The target was a bacterial acetyltransferase.

Target sequence: MIVRATIQDIEGITNIYNEAILDKNASADTKPVSVQSREWWFHAHKPNRPIYVLKDDRGEISAWCALGDYYPREAYHITAEVSIYVRKSARGKGVGKKILAYVLDIAPNFGIKNVIAVIFADNEASLGLFKNFGFKEWGKLPKVCDLGGDIKDVSILGKSLEDATEI

Starting minibinder: MDEEYARLRHLAFEKFHQLEDENGLYLSAEIAGDALKEAFEELVAQLGGKYPSDEQILEMARKVFEEEKRLHQ

The predicted pose of the binder on its target:
Amino acid sequence: MIVRATIQDIEGITNIYNEAILDKNASADTKPVSVQSREWWFHAHKPNRPIYVLKDDRGEISAWCALGDYYPREAYHITAEVSIYVRKSARGKGVGKKILAYVLDIAPNFGIKNVIAVIFADNEASLGLFKNFGFKEWGKLPKVCDLGGDIKDVSILGKSLEDATEI
Amino acid sequence: MDEEYARLRHLAFEKFHQLEDENGLYLSAEIAGDALKEAFEELVAQLGGKYPSDEQILEMARKVFEEEKRLHQ
């Protein structure tokens, strides 16, 4: 069941995010973050920048997806950055596809016309997921991220939601 | 569950988002969250561990916004 996150979900969101940090393949953070710091992050999202959670049959969060501001200038308000994190035990089960499909479907309701995904270029699983949803490489930033001495290239994948009409 | 902490965090974001709207500058949740949390903790430390007044939170949020505005323009 996919629902909009509330503050009561923040522990599950944080635990999943910290799994990604420890894997060093999906986050630029190098150390686990506290639940309290993620509460500040959660409240930094305005109503038109939602966070969604996918809950399994036991009510546990198996994935979350956030739409955030892409670039700090007002002119960019039509473009959001999407982030997806899947609980390690739930990976390889189509969970990422389900929540991404849902969020892309509702994104226009929040005034979003373009979605950007900012992904380490060596994260083949994430790149494959987004490309299957029609994201294209809009840019590549070589050697821009120093993840504790591991220099990462960043791929910028983008999708226009207005061009996805079935007319 | 610290209700006063949560109330002051909400007040800080209320002011910060107002300033974002007034200036057309929208920071990522990571940047805004980290900057406000750090500023709040510094302010509490300066006050000897006491929670700030509402006026002090509003001034803190304004100062954080102006610093971030300078850094992103």

Every structure and binding outcome here was computed rather than measured.

In round 1, Y5V+E30Y made predicted binding much weaker. Binder Tyr5 had hydrogen-bonded to target Gln36 and Trp40, while binder Glu30 had paired with target Arg38 and hydrogen-bonded to Trp41. The variant could not be placed reliably. Losing a hydroxyl and a negative charge may both have mattered, but their effects were inseparable.

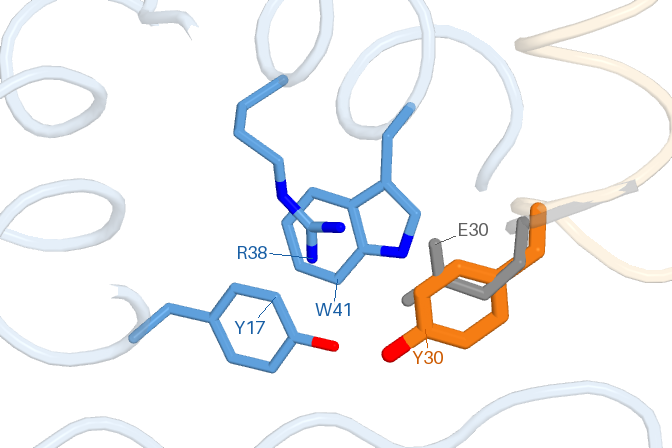
E30Y near target Tyr17, Arg38 and Trp41, with the old side chain gray, the new one orange and target residues blue. Only one of the repeated predictions is pictured each time, with dashes for its possible hydrogen bonds; a bond that most other predictions lack is treated as absent in the text.

In round 2, A29P appeared to compromise modelled binding. Ala29, in the binder's second helix, had nestled against target Trp41, Ala44 and His45. Proline lost the Ala44 contact, and its rigid ring may have fitted this close approach poorly.

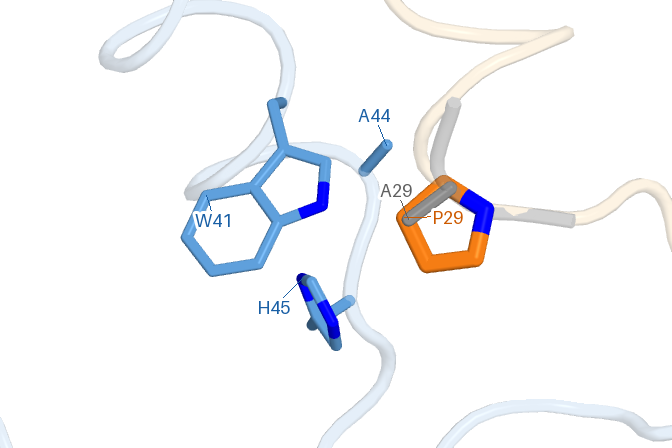
A29P beside target Trp41, Ala44 and His45.

The E20N+L27Y variant of round 3 was expected to bind more weakly than the starting design. Binder position 20 lost its faint contact with target Lys46, while loop position 27 still only grazed target Asp69 and Pro72. Binder Leu25 also left Pro72, suggesting a shifted loop.

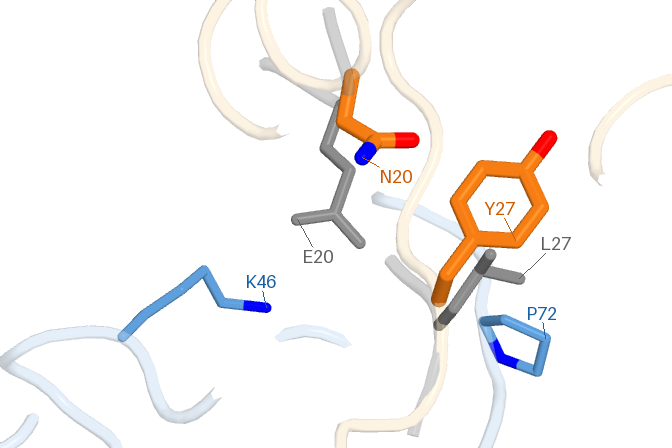
L27Y and E20N with target Lys46 and Pro72.

Modelled with the target in round 4, F13I+E30D was seemingly a stronger binder and became the best design so far. In the binder's first helix, Ile13 kept phenylalanine's contacts with target Trp40 and His43 but not Ala44, and binder Ala12 now reached Trp40. Binder Asp30 retained the salt bridge to target Arg38 without the Trp41 hydrogen bond. Smaller side chains perhaps let the helices settle closer, though neither mutation was tested alone.

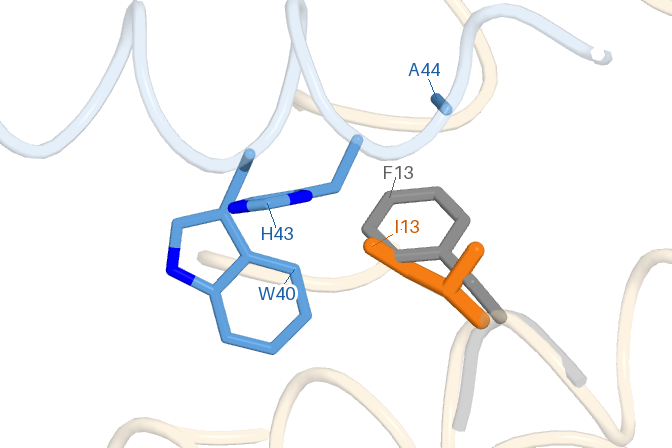
F13I beside target Trp40, His43 and Ala44.

In round 5, A12L+K37Y made predicted binding stronger, and both mutations were carried forward. Binder position 12 still met target Trp40, and position 37, in the second helix, still met target Gln36, Ser37 and Trp40. Leucine and tyrosine plausibly covered the tryptophan's ring more fully. Binder Asp30 also gained a hydrogen bond to target Trp41, while binder Arg9 lost its packing against target Glu39.

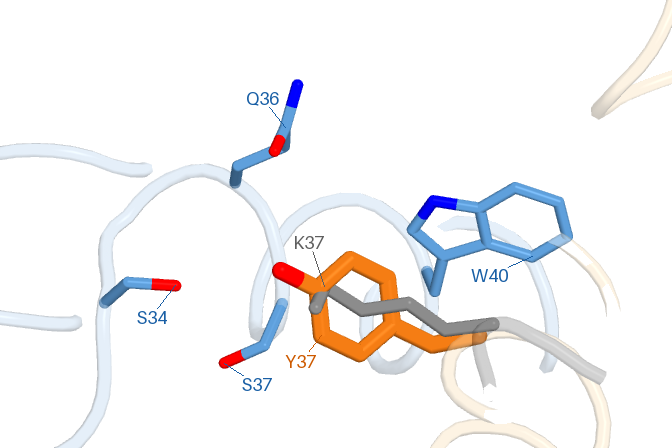
K37Y with target Ser34, Gln36, Ser37 and Trp40.

Per the round 6 prediction, I13H+S28R appeared to compromise binding. Binder His13 added a hydrogen bond to the backbone of target Trp40, and Arg28 in the binder's loop paired with target Glu81. However, binder Glu20 and Asp30 lost their salt bridges to target Lys46 and Arg38, respectively. The new polar contacts apparently did not repay those displaced.

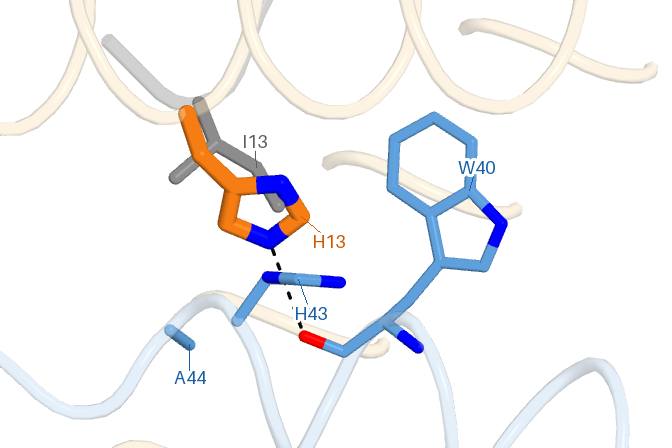
I13H beside target Trp40, His43 and Ala44.

Round 7's L27N+F40I variant was expected to bind far more weakly than the best design so far. Binder Asn27 remained at the interface's edge, and binder Ile40 still touched target Trp40, so their contacts explained little. Isoleucine may have covered the tryptophan less well than phenylalanine, or the loop may have needed leucine's nonpolar bulk.

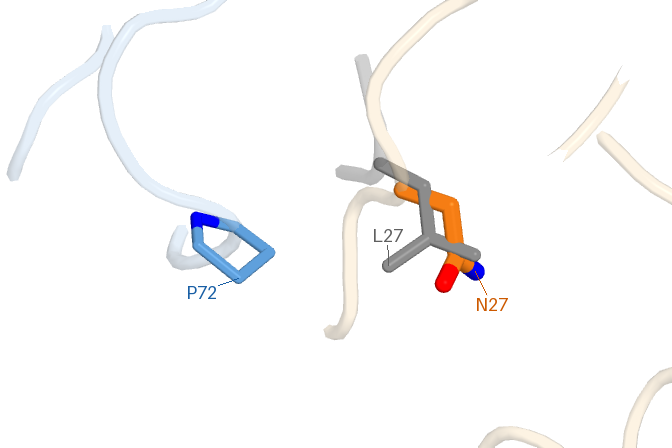
L27N near target Pro72.

As modelled in round 8, Y5H+L36P was seemingly a much weaker binder, with no dependable placement on the target. Binder Tyr5 and Leu36 had both lain against target Trp40. Proline, lacking a backbone NH, could have disrupted the second helix, and histidine might not have matched tyrosine's reach.

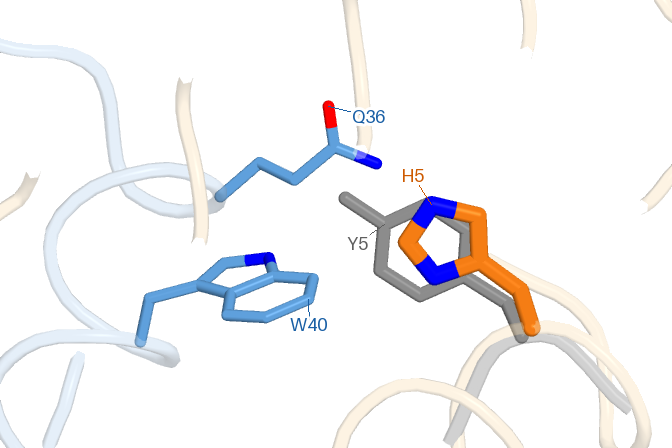
Y5H laid onto the earlier design's pose, with target Gln36 and Trp40.

In round 9, E20V+Q73E made computed binding much weaker. Uncharged valine could not keep binder Glu20's salt bridge to target Lys46, and binder Asp21 paired with that lysine instead. The binder's terminal residue only skimmed target Arg73 before and after, making position 20 the likelier, though unproven, cause.

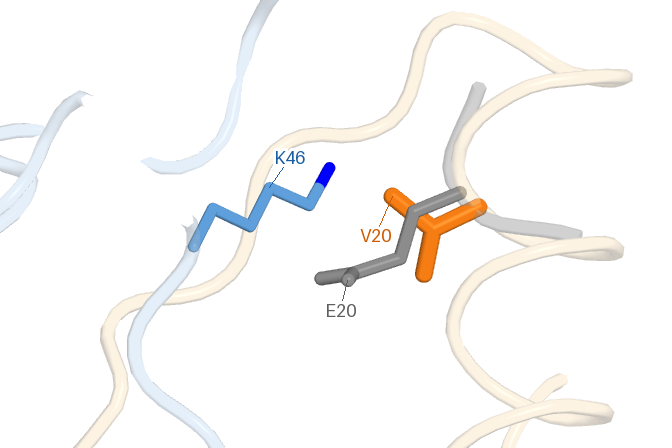
E20V beside target Lys46.

In round 10, E20D appeared to weaken predicted binding. Binder Asp20 kept the salt bridge to target Lys46, but binder Tyr26 lost its contact with that lysine and its backbone hydrogen bond to target Pro72. Charge alone seemed insufficient, and the shorter side chain may have held the lysine at the loop's expense.

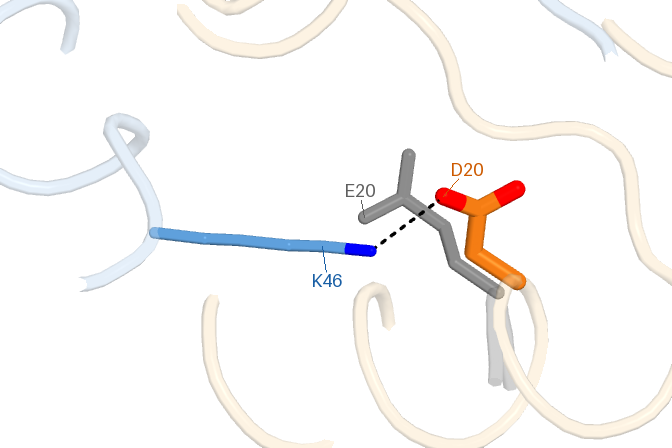
E20D beside target Lys46.

The L27G variant of round 11 was expected to bind far more weakly than the best design so far. Binder Leu27 had only brushed the target, yet without it binder Leu25 and Tyr26 lost their packing against target Pro72 and Lys46, respectively. Leucine probably supported a loop shape that flexible glycine could not, consistent with the earlier variants carrying tyrosine or asparagine there.

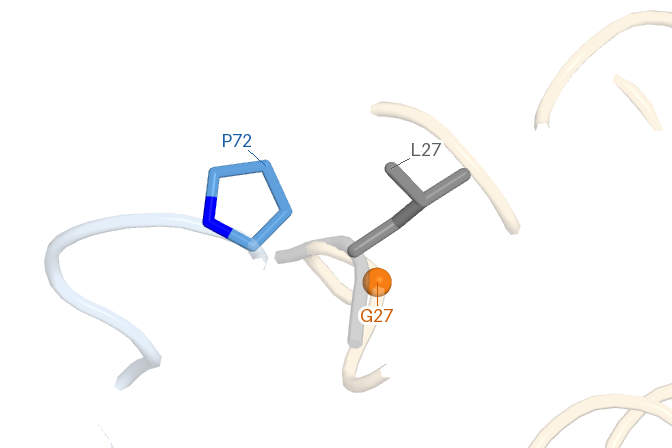
L27G near target Pro72.

Modelled in complex in round 12, E41Q was seemingly no different as a binder and was not kept. In the binder's second helix, both glutamate and glutamine scarcely reached target Gln36, so the charge probably contributed little.

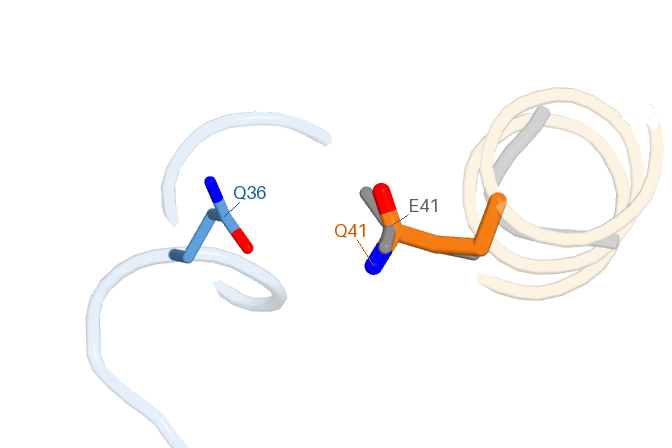
E41Q near target Gln36.

In round 13, Y5F made predicted binding weaker. The binder's ring stayed against target Trp40 but lost its hydrogen bond there and its contact with target Gln36. Binder Asp30 also lost its hydrogen bond to target Trp41. Since only a hydroxyl was removed, that group seemed to help seat the binder.

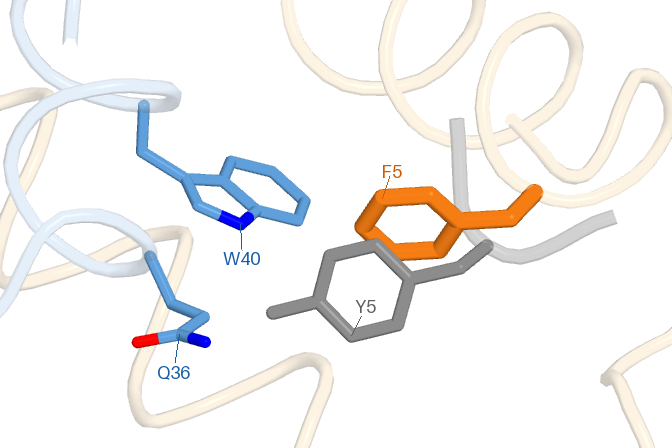
Y5F with target Gln36 and Trp40.

Per the round 14 prediction, Y26L appeared to boost binding, and it joined the best design so far. In the binder's loop, tyrosine had rested against target Lys46 and Glu74. Leucine instead met target Asp69, Arg73, Glu74 and His77, keeping the backbone hydrogen bond to Pro72. Its compact, branched shape apparently fitted this target loop better. Binder Leu25 lost its Pro72 contact here too, suggesting that contact was dispensable.

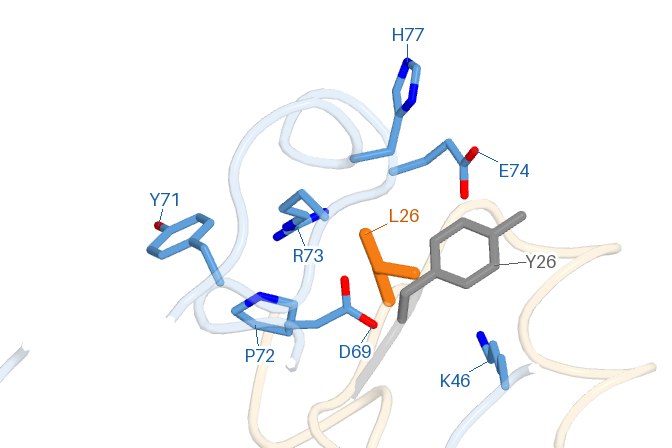
Y26L among target Lys46, Asp69, Tyr71, Pro72, Arg73, Glu74 and His77.

Round 15's G24L+E41D variant was expected to bind far more weakly than the best design so far. Binder Gly24 had formed a backbone hydrogen bond with target Glu74, and no reliable complex emerged for the variant. Glycine allows turns that leucine resists, and binder position 41 had tolerated glutamine, so suspicion fell mainly on G24L, although it was not isolated.

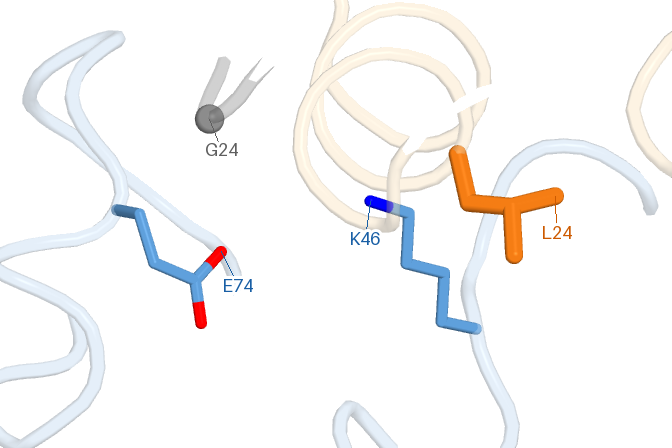
G24L laid onto the earlier design's pose, with target Lys46 and Glu74.

Modelled in round 16, L26Y+H72R was seemingly a weaker binder. Restoring binder Tyr26 gave up target Asp69, Arg73 and His77 for Lys46. In the binder's third helix, Arg72 reproduced histidine's contacts with target Pro72 and Arg73. Given round 14, the reversion could explain the decline, leaving arginine's own effect uncertain.

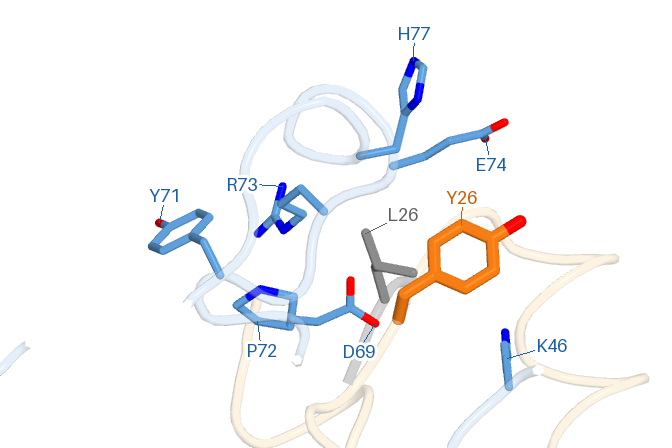
L26Y among target Lys46, Asp69, Tyr71, Pro72, Arg73, Glu74 and His77.

In round 17, A29G+A32N made predicted binding much weaker. Without its methyl group, binder position 29 lost its snug fit against target Ala44 and His45, while binder position 32 remained peripheral. Both replacements also favor helices less than alanine does. New salt bridges from binder Asp21 and Asp34 to target Lys46 and Arg38 apparently could not compensate.

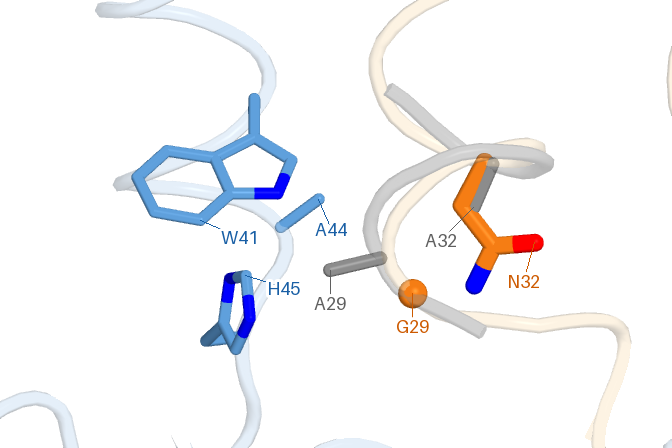
A29G and A32N with target Trp41, Ala44 and His45.

The best design overall came from round 14 and carried A12L+F13I+Y26L+E30D+K37Y. It was predicted to bind far more strongly than the start, with a confidently modelled interface.

Final sequence: MDEEYARLRHLLIEKFHQLEDENGLLLSADIAGDALYEAFEELVAQLGGKYPSDEQILEMARKVFEEEKRLHQ

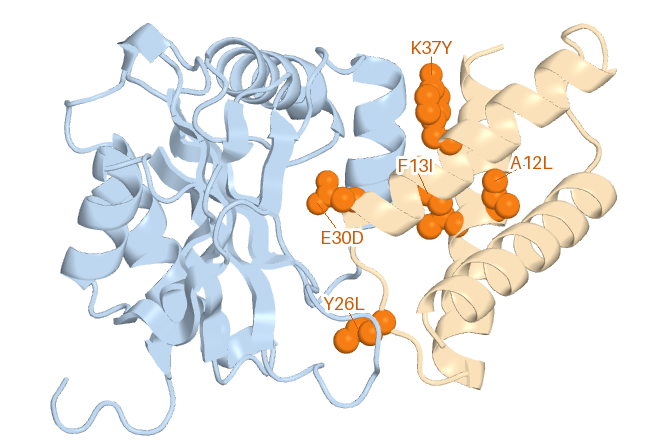
The final complex, with the target pale blue, the binder pale orange and side chains that differ from the start as orange spheres.

Overall, the predictions favored surrounding target Trp40 with aromatic and aliphatic side chains: binder Tyr5, with its hydroxyl, plus Leu12, Ile13, Leu36, Tyr37 and Phe40. Around these, binder Arg9, Glu20 and Asp30 paired with target Glu39, Lys46 and Arg38, respectively, with glutamate's length preferred at position 20. Support for the new residues at 12, 13, 30 and 37 came only from paired mutations. Small binder Ala29 suited the approach to target Ala44 and His45. In the binder's loop, the predictions favored Gly24 and Leu26 bonding to the backbone of target Glu74 and Pro72, with Leu27 probably maintaining the shape. They disfavored variants that put proline or glycine in the second helix, replaced Gly24 or Leu27, or traded established salt bridges for new polar contacts.